# Reshaping a minibinder against a Bacteroidota alpha-galactosidase

Target alpha-galactosidase sequence: MGPYGIGMLELCSFGRIQGGGAEATLEPLSEHLYEYKTHMIQNYGAGVQACYRGPRLYDTPQTKEMVTEVIQWYKKYRNILNSDIIHLRRPDARDWDGLMHVNPNLKEKGFAMFYNPTDTVMVRTIQLPLYYSGLTQTARVREQEGKPVTYRLDRNYTIELKVTIPANGYTWYVIEQ

Starting minibinder, 79 residues: DNLEIREEEKDGYVEFIIIKKDDDGNEEYVYRLRIGKDASLEEILDLMQEVKSEAEKEKSPFSSYDLSRVWNYIIDKMF

Predicted starting complex, target first:
Amino acid sequence: MGPYGIGMLELCSFGRIQGGGAEATLEPLSEHLYEYKTHMIQNYGAGVQACYRGPRLYDTPQTKEMVTEVIQWYKKYRNILNSDIIHLRRPDARDWDGLMHVNPNLKEKGFAMFYNPTDTVMVRTIQLPLYYSGLTQTARVREQEGKPVTYRLDRNYTIELKVTIPANGYTWYVIEQ
Amino acid sequence: DNLEIREEEKDGYVEFIIIKKDDDGNEEYVYRLRIGKDASLEEILDLMQEVKSEAEKEKSPFSSYDLSRVWNYIIDKMF
Repeated sequence: MGPYGIGMLELCSFGRIQGGGAEATLEPLSEHLYEYKTHMIQNYGAGVQACYRGPRLYDTPQTKEMVTEVIQWYKKYRNILNSDIIHLRRPDARDWDGLMHVNPNLKEKGFAMFYNPTDTVMVRTIQLPLYYSGLTQTARVREQEGKPVTYRLDRNYTIELKVTIPANGYTWYVIEQ
Repeated sequence: DNLEIREEEKDGYVEFIIIKKDDDGNEEYVYRLRIGKDASLEEILDLMQEVKSEAEKEKSPFSSYDLSRVWNYIIDKMF
């Protein structure tokens, strides 16, 4: 886990909800569904265990369906989500932040997470370094479950990616050969 | 670390034994779960919801971090 996996308390604070405060700020869960979902995604997306300090995992069938969806997402991508991380941009609460999992031995060579801590949708042009993915010439890149697009790596093993990140939300990209 | 999770494979189910120890290493609280090998994710969520409710009702020594570790351990084992 390296520096990114130090301590359970430190892992729980990675996703913008700090210490024991999530319990007091997210109940009733069904009234804060997007925040709850985003918190779980931030933990799983960083390759750490989901951490929720409240008395319950769900309060309504709607919340239960959302939790189920997140766990299914984690299971689908578990191997790459538990692989080594490179930082794309560290959190500062003012602009996007993100990280990329890399594993040249998997079908998913890279898995990039992008987070938007602001109240407005964010569009950024991001230089995505693929050096550690093991790819050398081209990369097939898809946003979420979308159609892959082929990119040519430049001489620095980098591609240019235009990323739209929902307000107070996230998106993710899968990188393959 | 005062949290221990054991598993025992049985016919048709896995038994999880969750143990919280005090600072001297004594078993302070023990909780047992049986989960069918064919349990759906939804059934596991229902069970984990009951576990969290029971732990709070009994004022158990399990922290929310402990229960999150239990949840993740079970999800990883059963899926």

The site on the target centred on a loop from Q49 to Y58 and a helical face from K64 to R78, with Y44 nearby. All structures and effects on binding described here were computed, not measured. Each variant was compared with its parent, the best design up to that point.

## 1. L45F/Y65V

The binder was changed by L45F/Y65V, and predicted binding suffered. The substitutions lay in its first and second helices, respectively. Neither parent nor variant could be placed reliably on the target, so contacts offered no explanation. The starting design remained the parent.

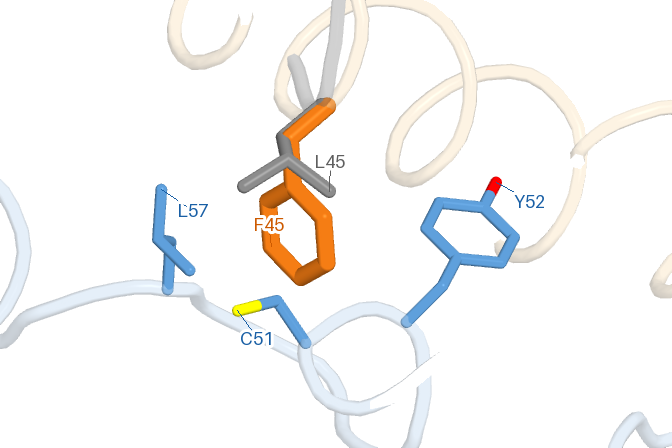
Binder L45F near target C51, Y52 and L57, with the old side chain gray, the new one orange and target residues blue. In every panel, a dashed line is a polar contact in that particular model; the text goes by what most predictions agree on, which may be fewer bonds.

## 2. K52M

For the K52M variant, predicted affinity rose. The binder now took up a defined position, with M52 of its first helix resting against target P55 and L57. Methionine is long and flexible like lysine but uncharged, which probably suited this nonpolar patch. K52M was carried forward.

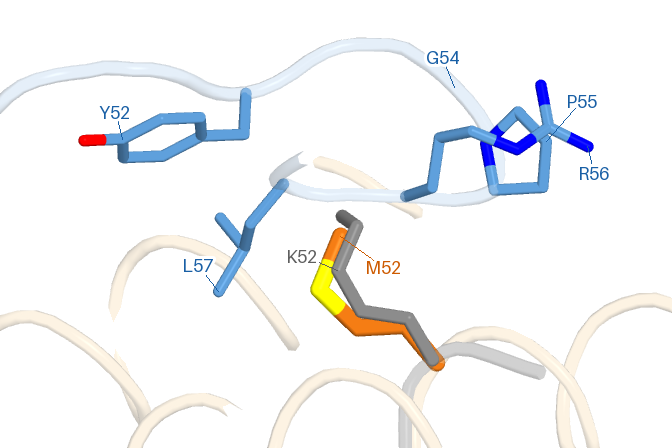
Binder K52M beside target P55, R56 and L57.

## 3. Q49F/F79Q

Q49F/F79Q weakened predicted affinity and was dropped. Binder Q49, in the first helix, had hydrogen-bonded to the backbone of target L57 and Y58, which a phenyl ring cannot do. At the binder's C terminus, F79 had lain against target K75, whereas glutamine only grazed it. The binder also shifted, losing other contacts with the target loop.

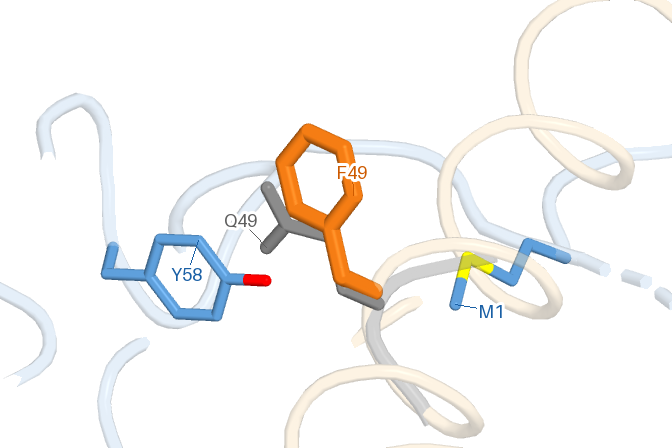
Binder Q49F with target M1 and Y58.

## 4. S68M/W71Q

Carrying S68M/W71Q, the binder was predicted to interact far more weakly than its parent. In its second helix, S68 had hydrogen-bonded to the backbone of target Y52, while W71 had nestled among target Y52, L57 and I71. Without the hydroxyl and the aromatic ring, no dependable binding mode emerged. The parent was kept.

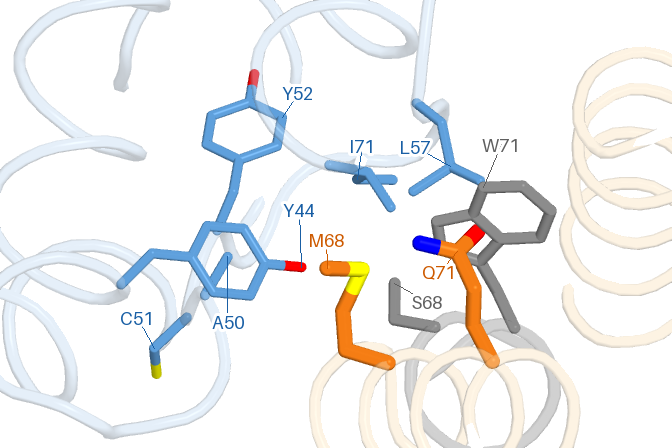
Binder S68M/W71Q among target C51, Y52, L57 and I71.

## 5. E42W/M52Q

The E42W/M52Q variant showed reduced binding in the prediction. Binder E42, in the first helix, had touched target K64, and binder M52 had covered target P55 and L57. The variant's placement became uncertain, and it was discarded. A polar residue at position 52 may again have been a poor match, although E42W could also have contributed.

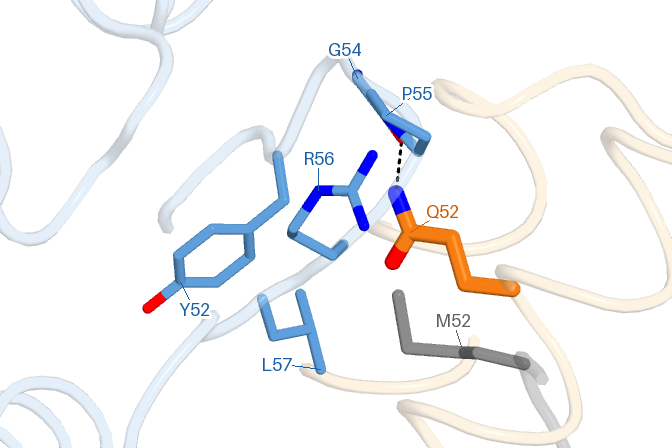
Binder M52Q beside target P55, R56 and L57.

## 6. S64D/N72Q

The second helix received S64D/N72Q, and a large gain in predicted binding followed. Binder D64 kept serine's contact with target R53 and added a hydrogen bond to the backbone of target G54. The longer binder Q72 gave up a bond to the backbone of target A50, but now leaned on target Y44 as well as hydrogen-bonding to it. Either change could have driven the gain, and both were carried forward.

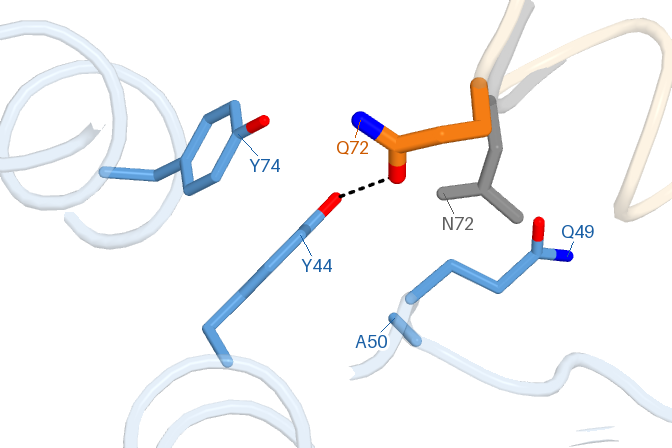
Binder N72Q with target Y44, Q49 and A50.

## 7. L45R/D64N

With L45R/D64N, predicted affinity fell sharply. Binder L45 had sat among target L57, Y58, K64 and V67, where arginine would bring positive charge into a largely nonpolar hollow beside a lysine. D64N also removed a negative charge near target R53. Either might explain why the variant found no clear placement, and neither was kept.

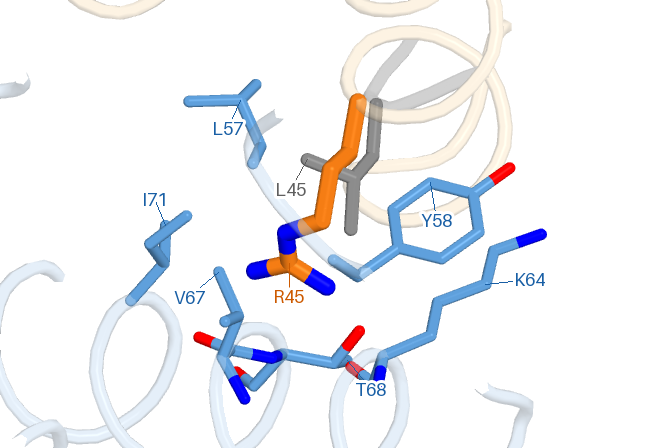
Binder L45R among target L57, Y58, K64 and V67.

## 8. V30S/L45I/E56D/W71F

V30S/L45I/E56D/W71F greatly improved predicted affinity. Binder I45 exchanged contact with target V67 for T68, and D56 settled against target P55, which glutamate had only brushed. Binder F71 retained target Y52 and L57 and reached I71, while the unchanged binder E42 gained contacts with target K64 and T68. Position 30, on a binder strand, made no lasting contact before or after.

A closer fit seemed the likely cause, though no single substitution could be credited. All four entered the new parent.

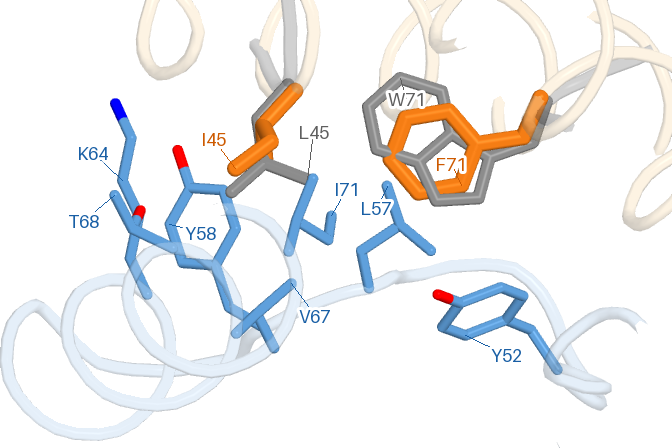
Binder L45I/W71F with target Y52, L57, T68 and I71.

## 9. D64S/S68P

Carrying D64S/S68P, the binder formed a far weaker modelled interaction. Its position shifted, and binder S64 lost aspartate's hold on target R53 and G54. Binder P68 touched target Y52 but lacked serine's hydrogen bond, and proline may also have strained the helix. The parent stayed unchanged.

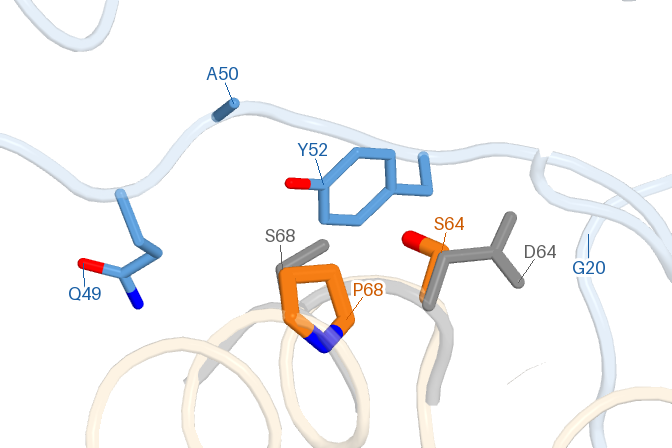
Binder D64S/S68P with target Q49, A50 and Y52.

## 10. L41F/F79E

The L41F/F79E variant showed reduced predicted binding and was set aside. In the binder's first helix, F41 met target T68 and I71 just as leucine had. Binder E79 kept a backbone hydrogen bond to target K75 but lost the ring's packing against target I71, Q72 and K75. That loss was a plausible cause, though it was not tested alone.

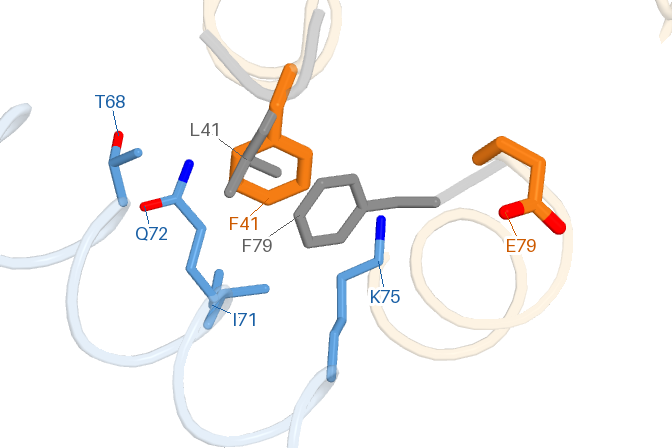
Binder L41F/F79E with target T68, I71, Q72 and K75.

## 11. Q49N/Q72N

Two binder glutamines were shortened by Q49N/Q72N, and computed binding was impaired. Hydrogen bonds to target L57, Y58 and Y44 survived, but binder N49 no longer rested on target R56, nor binder N72 on target Y44. Glutamine's extra methylene apparently supplied useful packing at one or both sites. Both glutamines were retained.

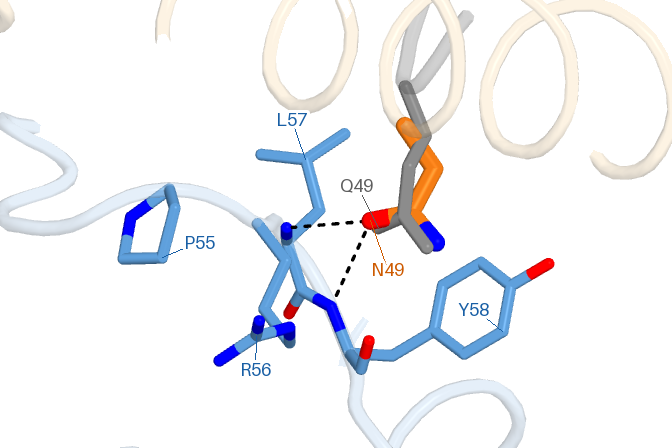
Binder Q49N beside target R56, L57 and Y58.

## 12. M48R/Q49E/Y65H/F71M

For M48R/Q49E/Y65H/F71M, predicted affinity dropped steeply. Binder M48 and F71 had both touched target L57, whereas binder Y65 had only skimmed the target. Arginine brought charge to a nonpolar contact, methionine replaced a ring, and glutamate lacked glutamine's hydrogen-bond donor. No trustworthy complex emerged to distinguish these possible causes, and the parent stood.

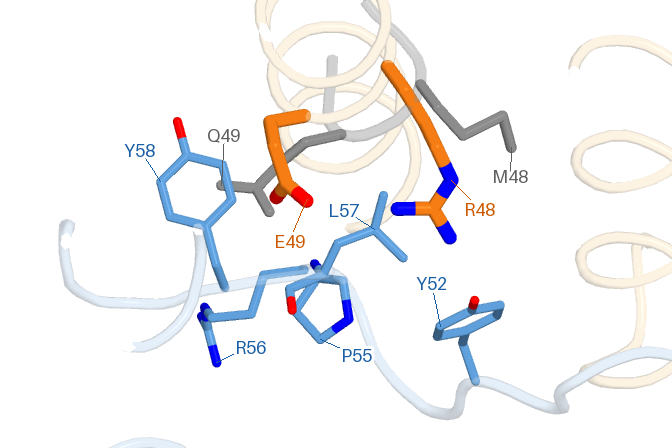
Binder M48R/Q49E with target R56, L57 and Y58.

## 13. I45Y/M48L

I45Y/M48L greatly weakened predicted affinity and was not retained. Binder I45 and M48 had shared target L57, and the variant had no well-defined position. Tyrosine may have been too bulky for the space between the target's loop and helix, or branched leucine may have fitted less well than methionine.

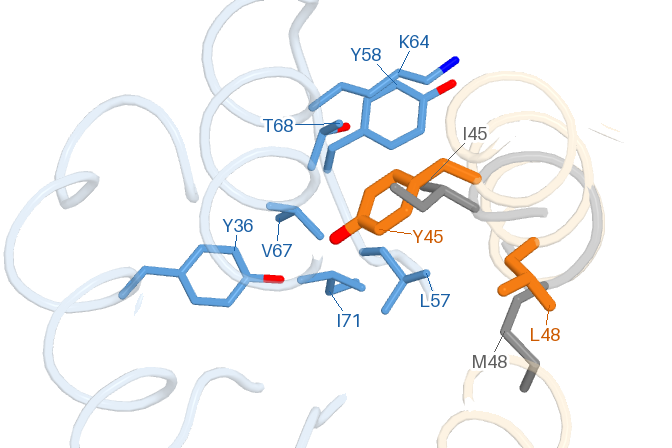
Binder I45Y/M48L among target L57, Y58, K64 and T68.

## 14. D76M

Carrying D76M, the binder was predicted to hold the target far more weakly. In its second helix, D76 had formed a hydrogen bond with target Y74 and a salt bridge with target R78. Methionine touched both but made neither bond, and contacts elsewhere were lost too. This single substitution suggested that packing could not replace polar pairing here, and D76 stayed.

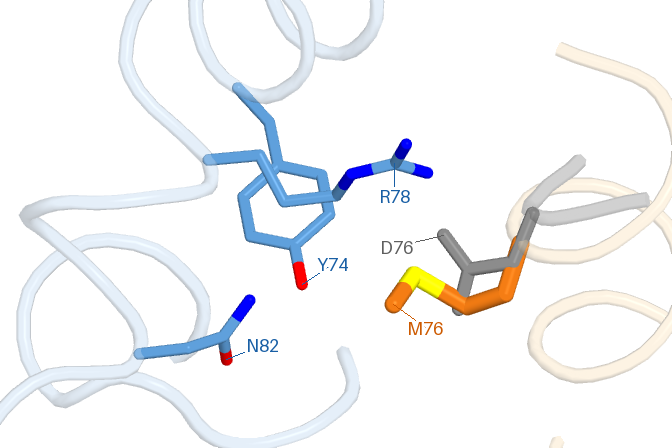
Binder D76M with target Y74, R78 and N82.

## 15. E42N/I75F

The E42N/I75F variant showed much poorer predicted binding. Binder N42 hydrogen-bonded to target T68 but lost a backbone bond to target K64. In the second helix, binder F75 extended beyond isoleucine's partners, target I71 and Y74, to K75 and R78. However, the binder moved, parting its F71 from target L57 and its Q72 from target Y44. The larger ring may have pushed the helix aside. The parent was kept.

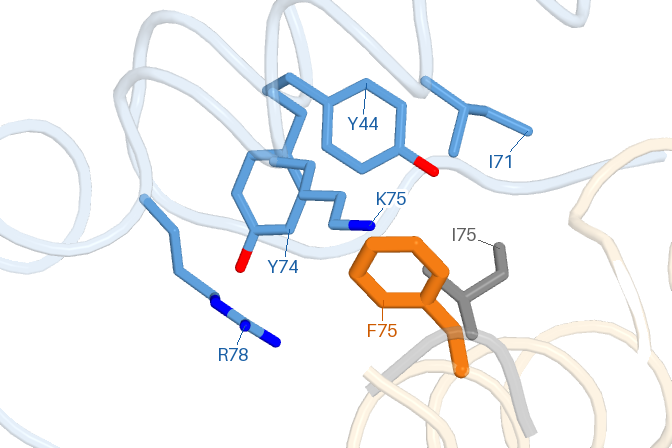
Binder I75F with target I71, Y74, K75 and R78.

## 16. L41Q/D64P/Q72A/F79W

The binder was changed by L41Q/D64P/Q72A/F79W, and predicted binding was severely impaired. Binder Q41 left target T68 and I71 for target Q72, binder P64 lost the bond to target G54, and binder A72 lost target Y44. Binder W79 reached target T68 in a shifted complex, but the new contacts apparently did not compensate. None of these substitutions was kept.

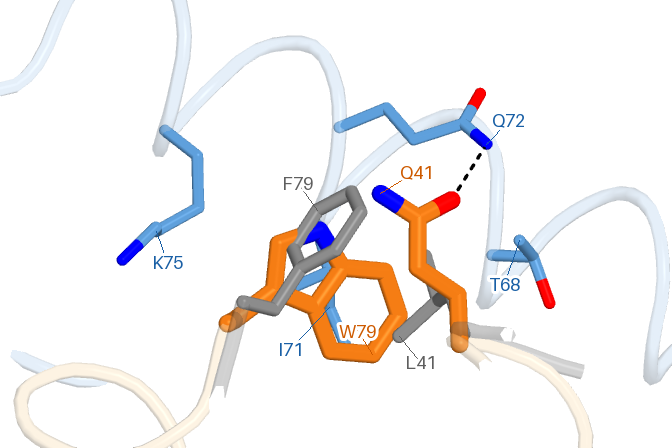
Binder L41Q/F79W with target T68, I71, Q72 and K75.

## The final design and its lessons

The best design was variant 8, carrying V30S/L45I/K52M/E56D/S64D/W71F/N72Q. It had a confidently modelled interface and was predicted to bind far better than the start.

Final sequence: DNLEIREEEKDGYVEFIIIKKDDDGNEEYSYRLRIGKDASLEEIIDLMQEVMSEADKEKSPFSDYDLSRVFQYIIDKMF

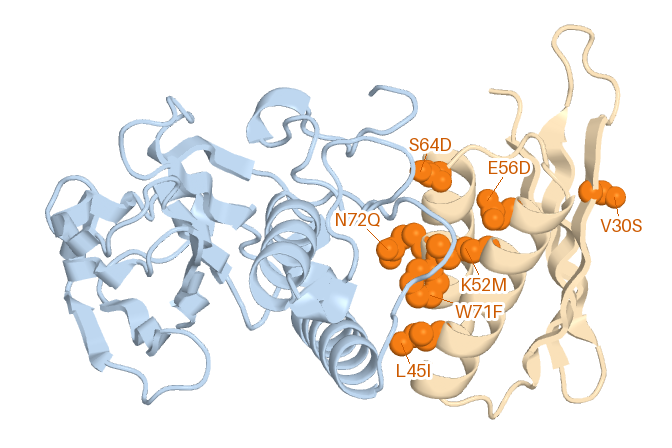
The final complex, with the target pale blue, the binder pale orange and side chains that differ from the start as orange spheres.

The predictions favored two binder helices presenting a nonpolar core: I45, M48, M52 and F71 around target L57, and L41, I75 and F79 around target I71. Around this core, they favored binder Q49, D64 and S68 bonding to the target loop's backbone, binder Q72 reaching target Y44, and an acidic D76 paired with target Y74 and R78. Only M52 and D76 were supported by single substitutions, so the other preferences were less certain.

Within that limit, the predictions argued against charged or polar residues in the core, bulky rings at binder positions 45 and 75, proline in the second helix, and shorter side chains at 49 and 72. They favored snug nonpolar packing that left the surrounding hydrogen bonds and salt bridges intact.